# Side-chain swaps in a minibinder against a rubrerythrin domain protein

The target is a rubrerythrin diiron-binding domain-containing protein from unclassified Anaerolineae.

Target sequence: MAFLEAADIVDLAMQLEKNGEAFYRAAAKKAASSEIQSLFEDLADQEVKHYAVFSKLREDTRHRVLMSNEEWDWYVGYLNATVDSALFKGPDKALAAAEQVADEKEAVRMAIGFEKETLLFFYDMRDMVPAPDRSFVDKVVAEEKSHIRRLAGFL

Starting binder sequence: QPLTEEELWEYLQREREEQRERRRAIRRIVYGEGTEELEEANAAAEAELDADMDLFYEIFLAEVQ

Here is the predicted structure of the unmutated complex.
């Protein structure tokens, strides 16, 4: 699908982590304060670690995803109709979002919005993977919540 | 125009309901309609969603004030 071109839920998660890294790297380059610059670079590094988690999960779950191809198509259609986030549209849209913020505080607000959207997506994902694999998603969920709290400290 | 406290609360309640309905649709697919596993999964997941929406409300309310 033009909006989302993911083969399954784990592939989509990996794409979102890449898009998140791209956003944070670009936002860090625009940040005026060294504290916020360091925060954005650290969060970009965390997205890289989450990508690696999902890459390993993809290897383990490629034959164990709970949704059929038809059910996956339904889910992607639902996301295309309801989600309007630069992160879900690609790394070029995530980069453009970072370039368009007026200042670093707006970048922090936008980042919190992206982290919230990603957190809510990972709840979708957690239901779609087999029970033995959910602990990997739970770890990422906990870290996303930590990201939101860290970002909120700079508002 | 920045949102009032009441408008923020209403916005987040609408988002919570949208997320609840989306995830109930997903869980019906995964667990099967009318199962005890579905009911348990819904209850646990919705309690977690409620807590997260409360957290988002607190974060955004501090920004409005």
């Amino acid at each position: 699908m033009a909006f989302l071109e993911a083969a399954d839920i784990v592939d989509l998660a990996m794409q979102l982590e890449k898009n998140g890294e791209a956003f944070y790297r670009a936002a860090a380059k625009k940040a005026a304060s060294s504290e916020i610059q360091s925060l954005f670079e650290d969060l970009a590094d965390q997205e890289v670690k989450h990508y690696a988690v999902f890459s390993k999960l993809r290897e383990d779950t490629r034959h164990r995803v709970l949704m059929s191809n038809e059910e996956w198509d339904w889910y992607v259609g639902y996301l295309n109709a309801t989600v309007d986030s630069a992160l879900f549209k690609g790394p070029d849209k995530a980069l453009a979002a970072a370039e368009q913020v007026a200042d670093e505080k707006e970048a922090v607000r936008m980042a919190i919005g992206f982290e919230k959207e990603t957190l809510l997506f990972f709840y979708d994902m957690r239901d779609m993977v087999p029970a033995p694999d959910r602990s990997f998603v739970d770890k990422v969920v906990a870290e996303e919540k930590s990201h939101i709290r860290r970002l909120a400290g700079f508002l | 125009q920045p949102l009032t406290e009441e408008e923020l609360w209403e916005y987040l309640q609408r988002e919570r309901e949208e997320q609840r309905e989306r995830r109930r649709a997903i869980r019906r697919i995964v667990y099967g309609e009318g199962t005890e596993e579905l009911e348990e999964a819904n209850a646990a997941a919705e309690a977690e969603l409620d807590a997260d929406m409360d957290l988002f409300y607190e974060i955004f309310l501090a920004e409005v004030q």

All structures are computer-generated, and every effect on binding is predicted from them rather than measured.

## 1. Variant I26L

I26, in the binder's first helix, rests against target W74, Y75, D124 and M128. When it is swapped for leucine, no net effect on binding is predicted. Leucine loses W74 but keeps the other partners, and binder Y31 gains a hydrogen bond to target D127. The largely hydrophobic patch appears to accept either branching pattern. The starting design remains the running best.

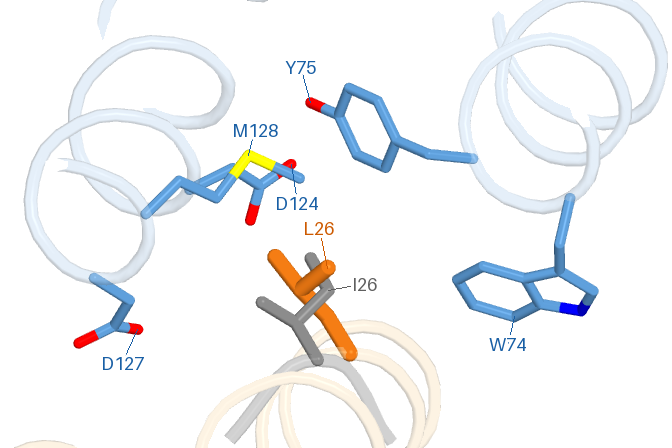
I26L with target W74, Y75, D124 and M128, showing the old side chain in gray, the new one in orange and target residues in blue. Throughout, dashed lines are the polar contacts of just the one model drawn; the text counts only contacts that most of the models share.

## 2. Variant E48Y

In the binder's second helix, E48 packs against and hydrogen-bonds to target Y123, and forms salt bridges with target R126 and K145. The predicted effect of E48Y on binding is strongly detrimental. The variant cannot be placed reliably on the target, so its contacts are unknown. A bulky, rigid ring may fit poorly beside Y123.

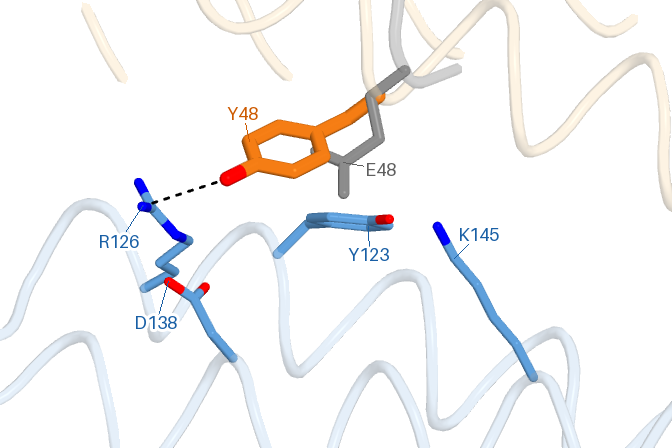
E48Y with target Y123, R126, D138 and K145.

## 3. Variant E48R

E48R reverses the charge of the binder glutamate that pairs with target R126 and K145. Introduced into the running best, it produces a loss in predicted binding. Arginine still lies against target Y123, but the salt bridges disappear and its positive charge sits near R126. Repulsion in place of attraction is the likely cost.

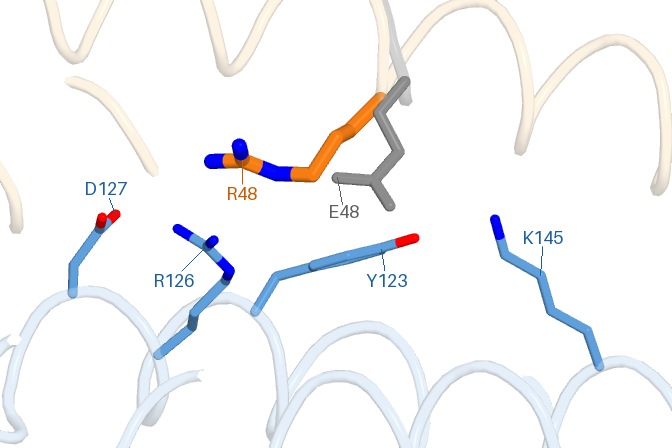
E48R with target Y123, R126, D127 and K145.

## 4. Variant E18W

Binder E18, in the first helix, only grazes target Y78. Modelled binding under E18W is impaired. Tryptophan reaches target T82, while binder A25 loses target W74 and binder F60 loses target I112. Accommodating a large ring at the margin may disturb packing elsewhere.

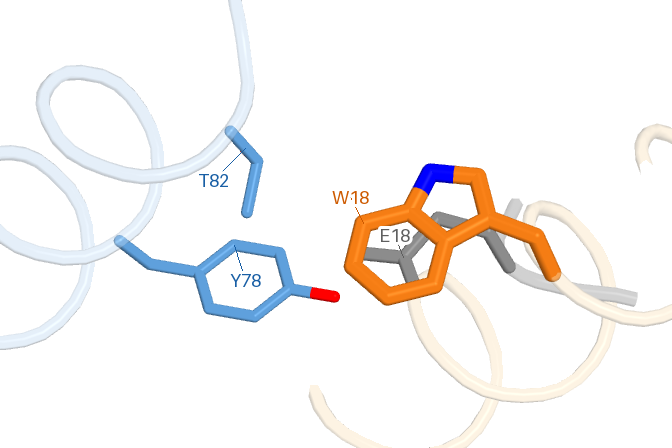
E18W with target Y78 and T82.

## 5. Variant Q19M

Q19M replaces a glutamine in the binder's first helix that leans on target L120. The variant is predicted to associate less readily than the running best. Methionine keeps the L120 contact without adding another, and binder I29 loses target M67. A nonpolar side chain would ordinarily suit a leucine neighbour, and the contacts do not clearly explain the decline.

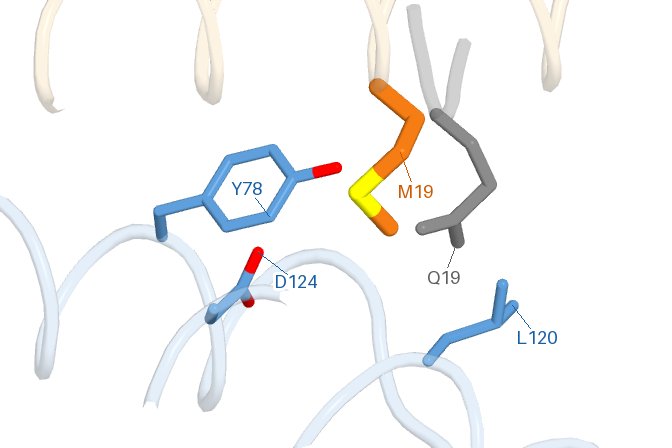
Q19M with target Y78, L120 and D124.

## 6. Variant E63W

Near the end of the binder's second helix, E63 packs against target R109 and forms a salt bridge with it. The E63W variant's affinity is estimated to be close to that of the running best. Tryptophan lies against target R109 and L155, and binder L55 picks up target R149. Added packing plausibly offsets the lost charge pair. The swap is not kept.

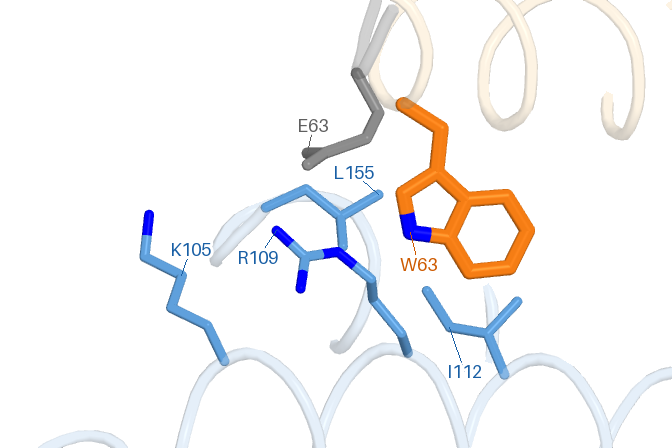
E63W with target K105, R109, I112 and L155.

## 7. Variant R27A

R27, in the binder's first helix, touches target D127 and forms a salt bridge with it. When it is cut back to alanine, a large enhancement of binding is predicted. Alanine makes no lasting target contact, but binder Y31 gains a hydrogen bond to D127 and binder R22 settles against target L120.

Removing the long arginine may let the helix seat better, outweighing the salt bridge. The Y31 bond is unlikely to be the whole explanation, since it also appears with I26L without benefit. The R27A variant becomes the running best.

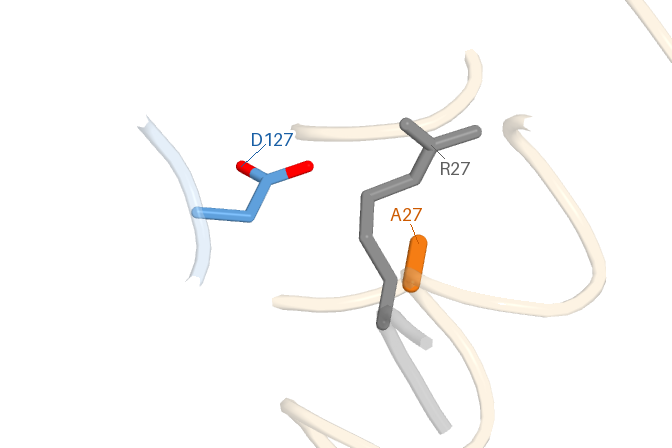
R27A with target D127.

## 8. Variant Y31G

Binder Y31, late in the first helix, now packs against target D127 as well as hydrogen-bonding to it. The computed effect of Y31G on binding is severely detrimental. No dependable bound arrangement emerges. Glycine removes the ring and its hydroxyl and also favors helices poorly, so lost contacts and a looser backbone could each contribute.

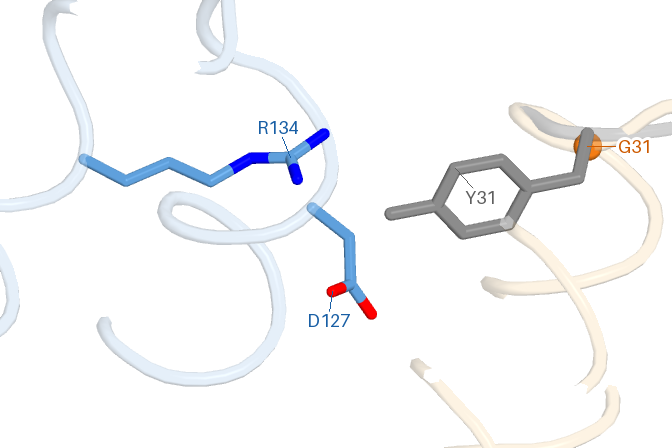
Y31G with target D127 and R134.

## 9. Variant F56M

F56, in the binder's second helix, lies against target K116 and I148. Introduced into the running best, F56M lowers predicted binding. Methionine retains K116 but loses I148, although binder I26 regains target W74. The broad aromatic ring probably spans the lysine's hydrocarbon stem and the isoleucine better than a slender, flexible chain does.

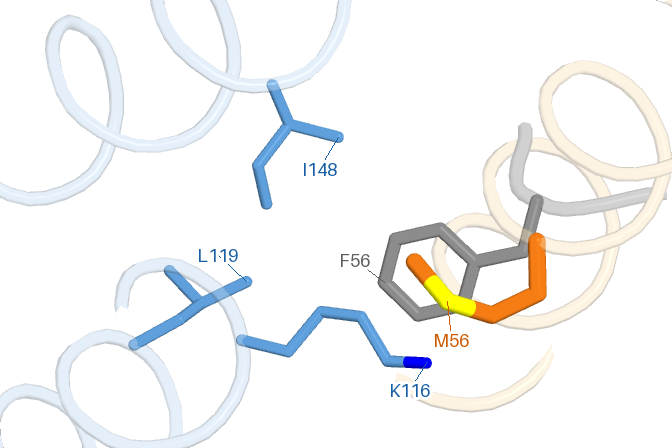
F56M with target K116, L119 and I148.

## 10. Variant R23K

In the running best, R23 of the binder's first helix rests on target Y123, close to the like charge of target R126. Predicted binding under R23K is greatly impaired. The modelled complex is too uncertain to assign contacts. Lysine preserves the positive charge, which suggests that arginine's reach or its flat guanidinium group is what matters.

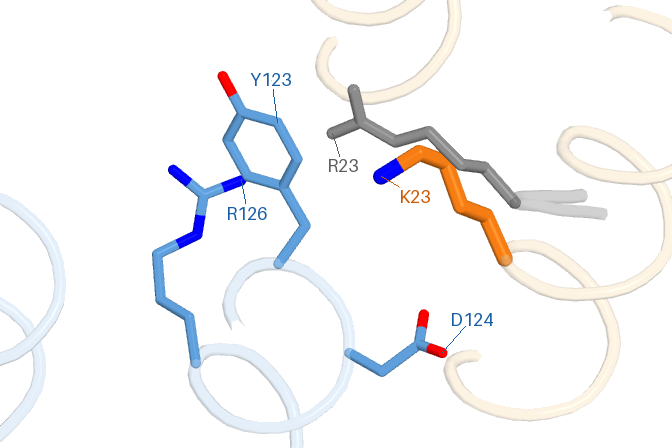
R23K with target Y123, D124 and R126.

## 11. Variant E48L

E48L puts a nonpolar side chain where the binder's glutamate touches target Y123 and pairs with target R126 and K145. The variant is expected to associate about as readily as the running best. Leucine gives up the salt bridges but stays against Y123, while binder R23 leaves the vicinity of R126 and pairs with target D124. Retained packing and this new pairing may compensate for the missing charge. The swap is not carried forward.

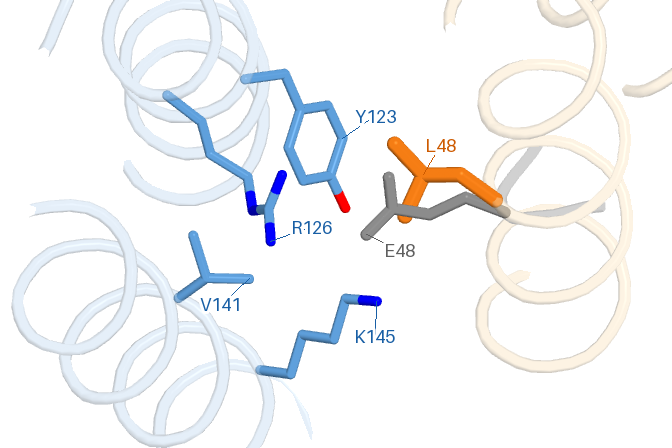
E48L with target Y123, R126, V141 and K145.

## 12. Variant I26L on the R27A background

With R27A in place, binder I26 contacts target Y75 and D124. The I26L variant's estimated affinity is again close to that of the running best. Leucine keeps D124 and trades Y75 for target M128, while binder A25 regains target W74. The patch seems to allow alternative, similarly good ways of packing an aliphatic side chain. Isoleucine is retained.

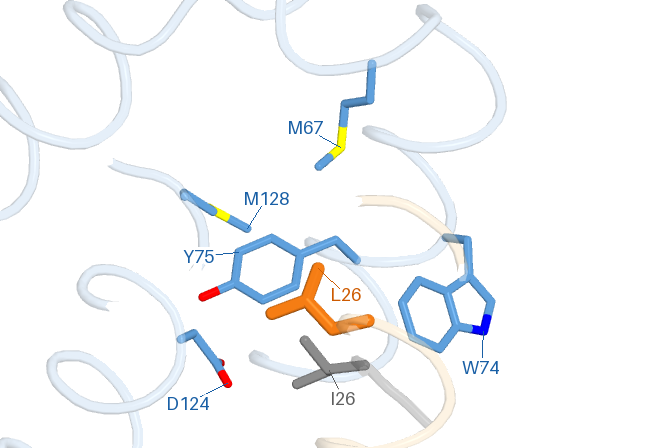
I26L with target M67, W74, Y75, D124 and M128.

## 13. Variant R23F

Binder R23, which lies on target Y123 near target R126, is swapped for phenylalanine. A large impairment of predicted binding follows. The ring still touches Y123, but binder R22 loses target L120 and binder V30 loses target D127. A flat group against the tyrosine is apparently insufficient, and arginine's length and polarity may help position the surrounding helix.

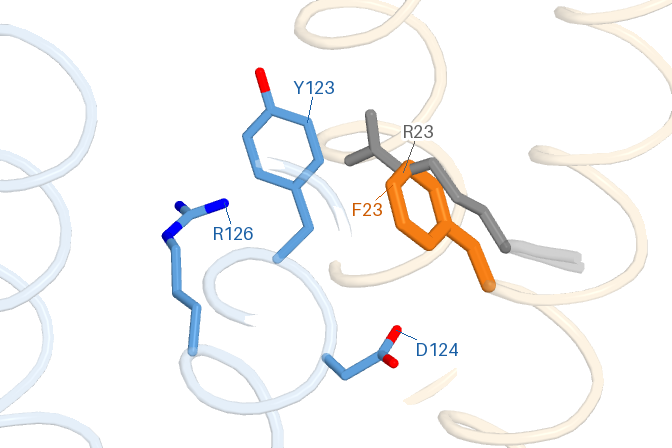
R23F with target Y123, D124 and R126.

## 14. Variant I59A

I59, in the binder's second helix, packs against target I148 and A152. The predicted effect of I59A on binding is neutral. Alanine only brushes those residues and target L155, while binder L55, F56 and E63 gain contacts with target I148, L119 and R109, respectively. These neighbours may make up for the lost bulk. The running best is unchanged.

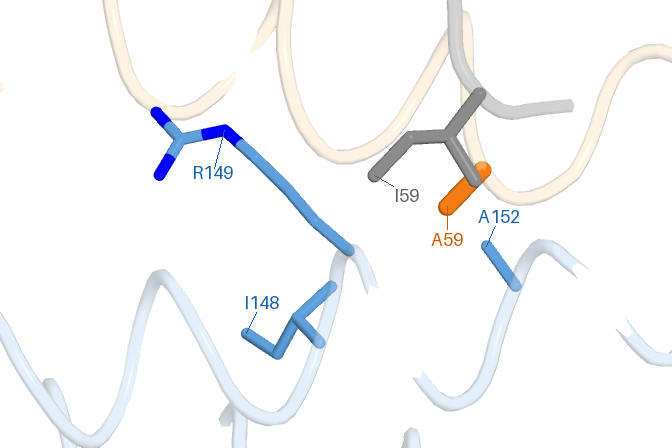
I59A with target I148, R149 and A152.

## 15. Variant R23A

R23A shortens the binder arginine lying against target Y123 to a methyl side chain. Introduced into the running best, it produces a large loss in computed binding. Alanine has no persistent target contact, and binder I59 loses target A152. Any relief from repulsion by target R126 seems small beside the loss of the arginine's packing.

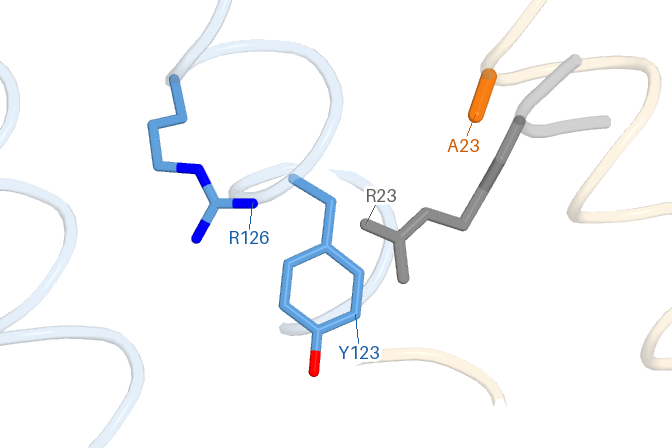
R23A with target Y123 and R126.

## 16. Variant I26K

I26K places a charge where the binder's isoleucine meets target Y75 and D124. Modelled binding under this swap is severely impaired, and no trustworthy placement of the binder is found. Although D124 offers a possible partner, the surroundings are mostly aromatic and nonpolar, so burying lysine's charged tip is probably costly.

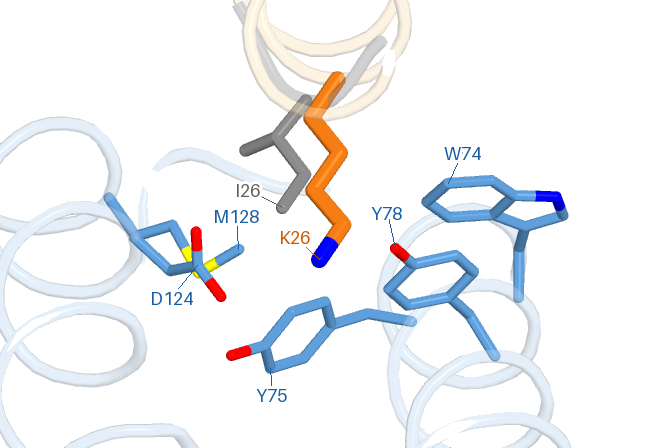
I26K, laid onto the earlier design's pose, with target W74, Y75, Y78, D124 and M128.

## 17. Variant E48A

E48A truncates the binder glutamate that contacts target Y123, R126 and K145. The variant's affinity is estimated to be far lower than that of the running best. Alanine keeps no stable contact with the target. Leucine also lacks the salt bridges yet is tolerated, which suggests that this position needs a medium-sized side chain able to reach Y123.

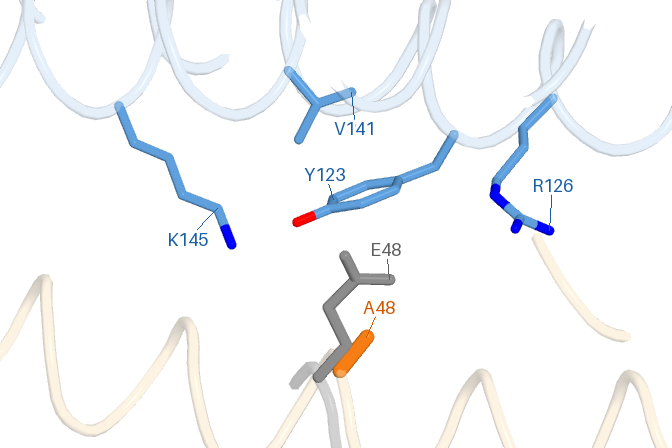
E48A with target Y123, R126, V141 and K145.

## 18. Variant W9E

W9, early in the binder's first helix, has no sustained contact with the target. When it is swapped for glutamate, enhanced binding is predicted. Glutamate likewise stays clear of the target. Elsewhere, binder I26, L55 and I59 gain contacts with target W74, I148 and I112, respectively, while binder E48 loses its salt bridge to target K145 and I59 leaves target A152.

No direct contact explains the gain, though replacing a large hydrophobic residue with an acidic one might alter helix packing or overall electrostatics. W9E is kept, making W9E/R27A the running best.

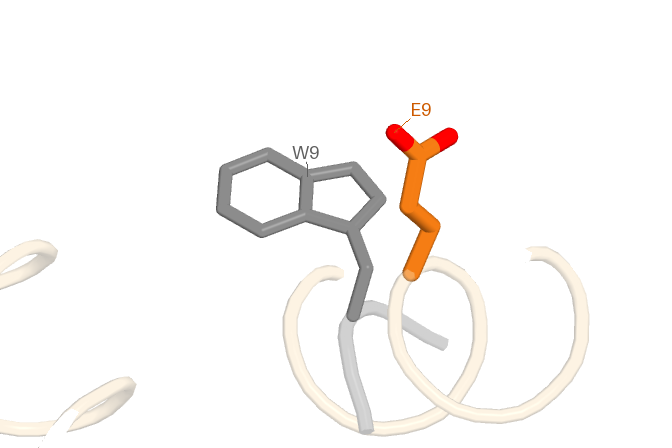
W9E, with no target residue close enough to be drawn.

## 19. Variant R23G

Binder R23 still rests on target Y123 near target R126. The predicted effect of R23G on binding is strongly detrimental. Glycine makes no lasting contact, and a backbone hydrogen bond between binder Q65 and target R109 is lost. Salt bridges form from binder E48 to target K145 and from binder D54 to target R149, but do not rescue the variant. Loss of arginine's fit against Y123 is the likely cause, perhaps compounded by a more flexible helix.

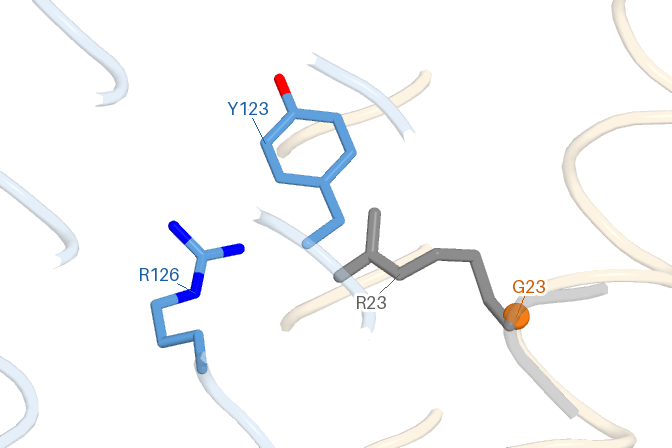
R23G with target Y123 and R126.

## The resulting design

The overall best is W9E/R27A, which has a confidently modelled interface and is predicted to bind far better than the starting design.

Final binder sequence: QPLTEEELEEYLQREREEQRERRRAIARIVYGEGTEELEEANAAAEAELDADMDLFYEIFLAEVQ

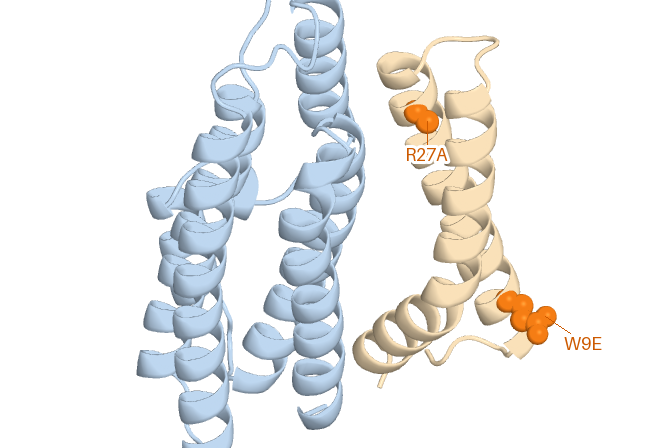
The whole final complex, with the target in pale blue, the binder in pale orange and the W9E/R27A side chains as orange spheres.

## What the target wants from a binder

The predictions favor a binder that engages target Y123 from both helices. Binder position 23 calls for arginine, as lysine, phenylalanine, alanine and glycine all fare far worse. Binder position 48 accepts glutamate or leucine, which suggests that size and packing count for more than negative charge. Alanine, tyrosine and arginine are disfavored there.

Along the binder's first helix, the predictions favor isoleucine or leucine at 26, facing the patch around target W74, Y75 and M128. They also prefer tyrosine to glycine at 31, where it hydrogen-bonds to target D127 and R134, and glutamine to methionine at 19. On the second helix, phenylalanine is preferred to methionine at 56, although it is not among the final model's steady contacts. Positions 59 and 63 tolerate alanine and tryptophan, respectively. Binder E15, R22, D52 and E58 form modelled salt bridges with target K116, D124, K145 and R149, in that order, but their importance is untested.

Predicted binding improves with alanine in place of arginine at binder position 27 and glutamate in place of tryptophan at 9, even though neither new residue holds a target contact. The changes the predictions warn against most are replacing the binder's R23, placing lysine at 26, stripping the side chain from 31 and putting a very small or bulky residue at 48, with a smaller penalty for tryptophan at the peripheral position 18.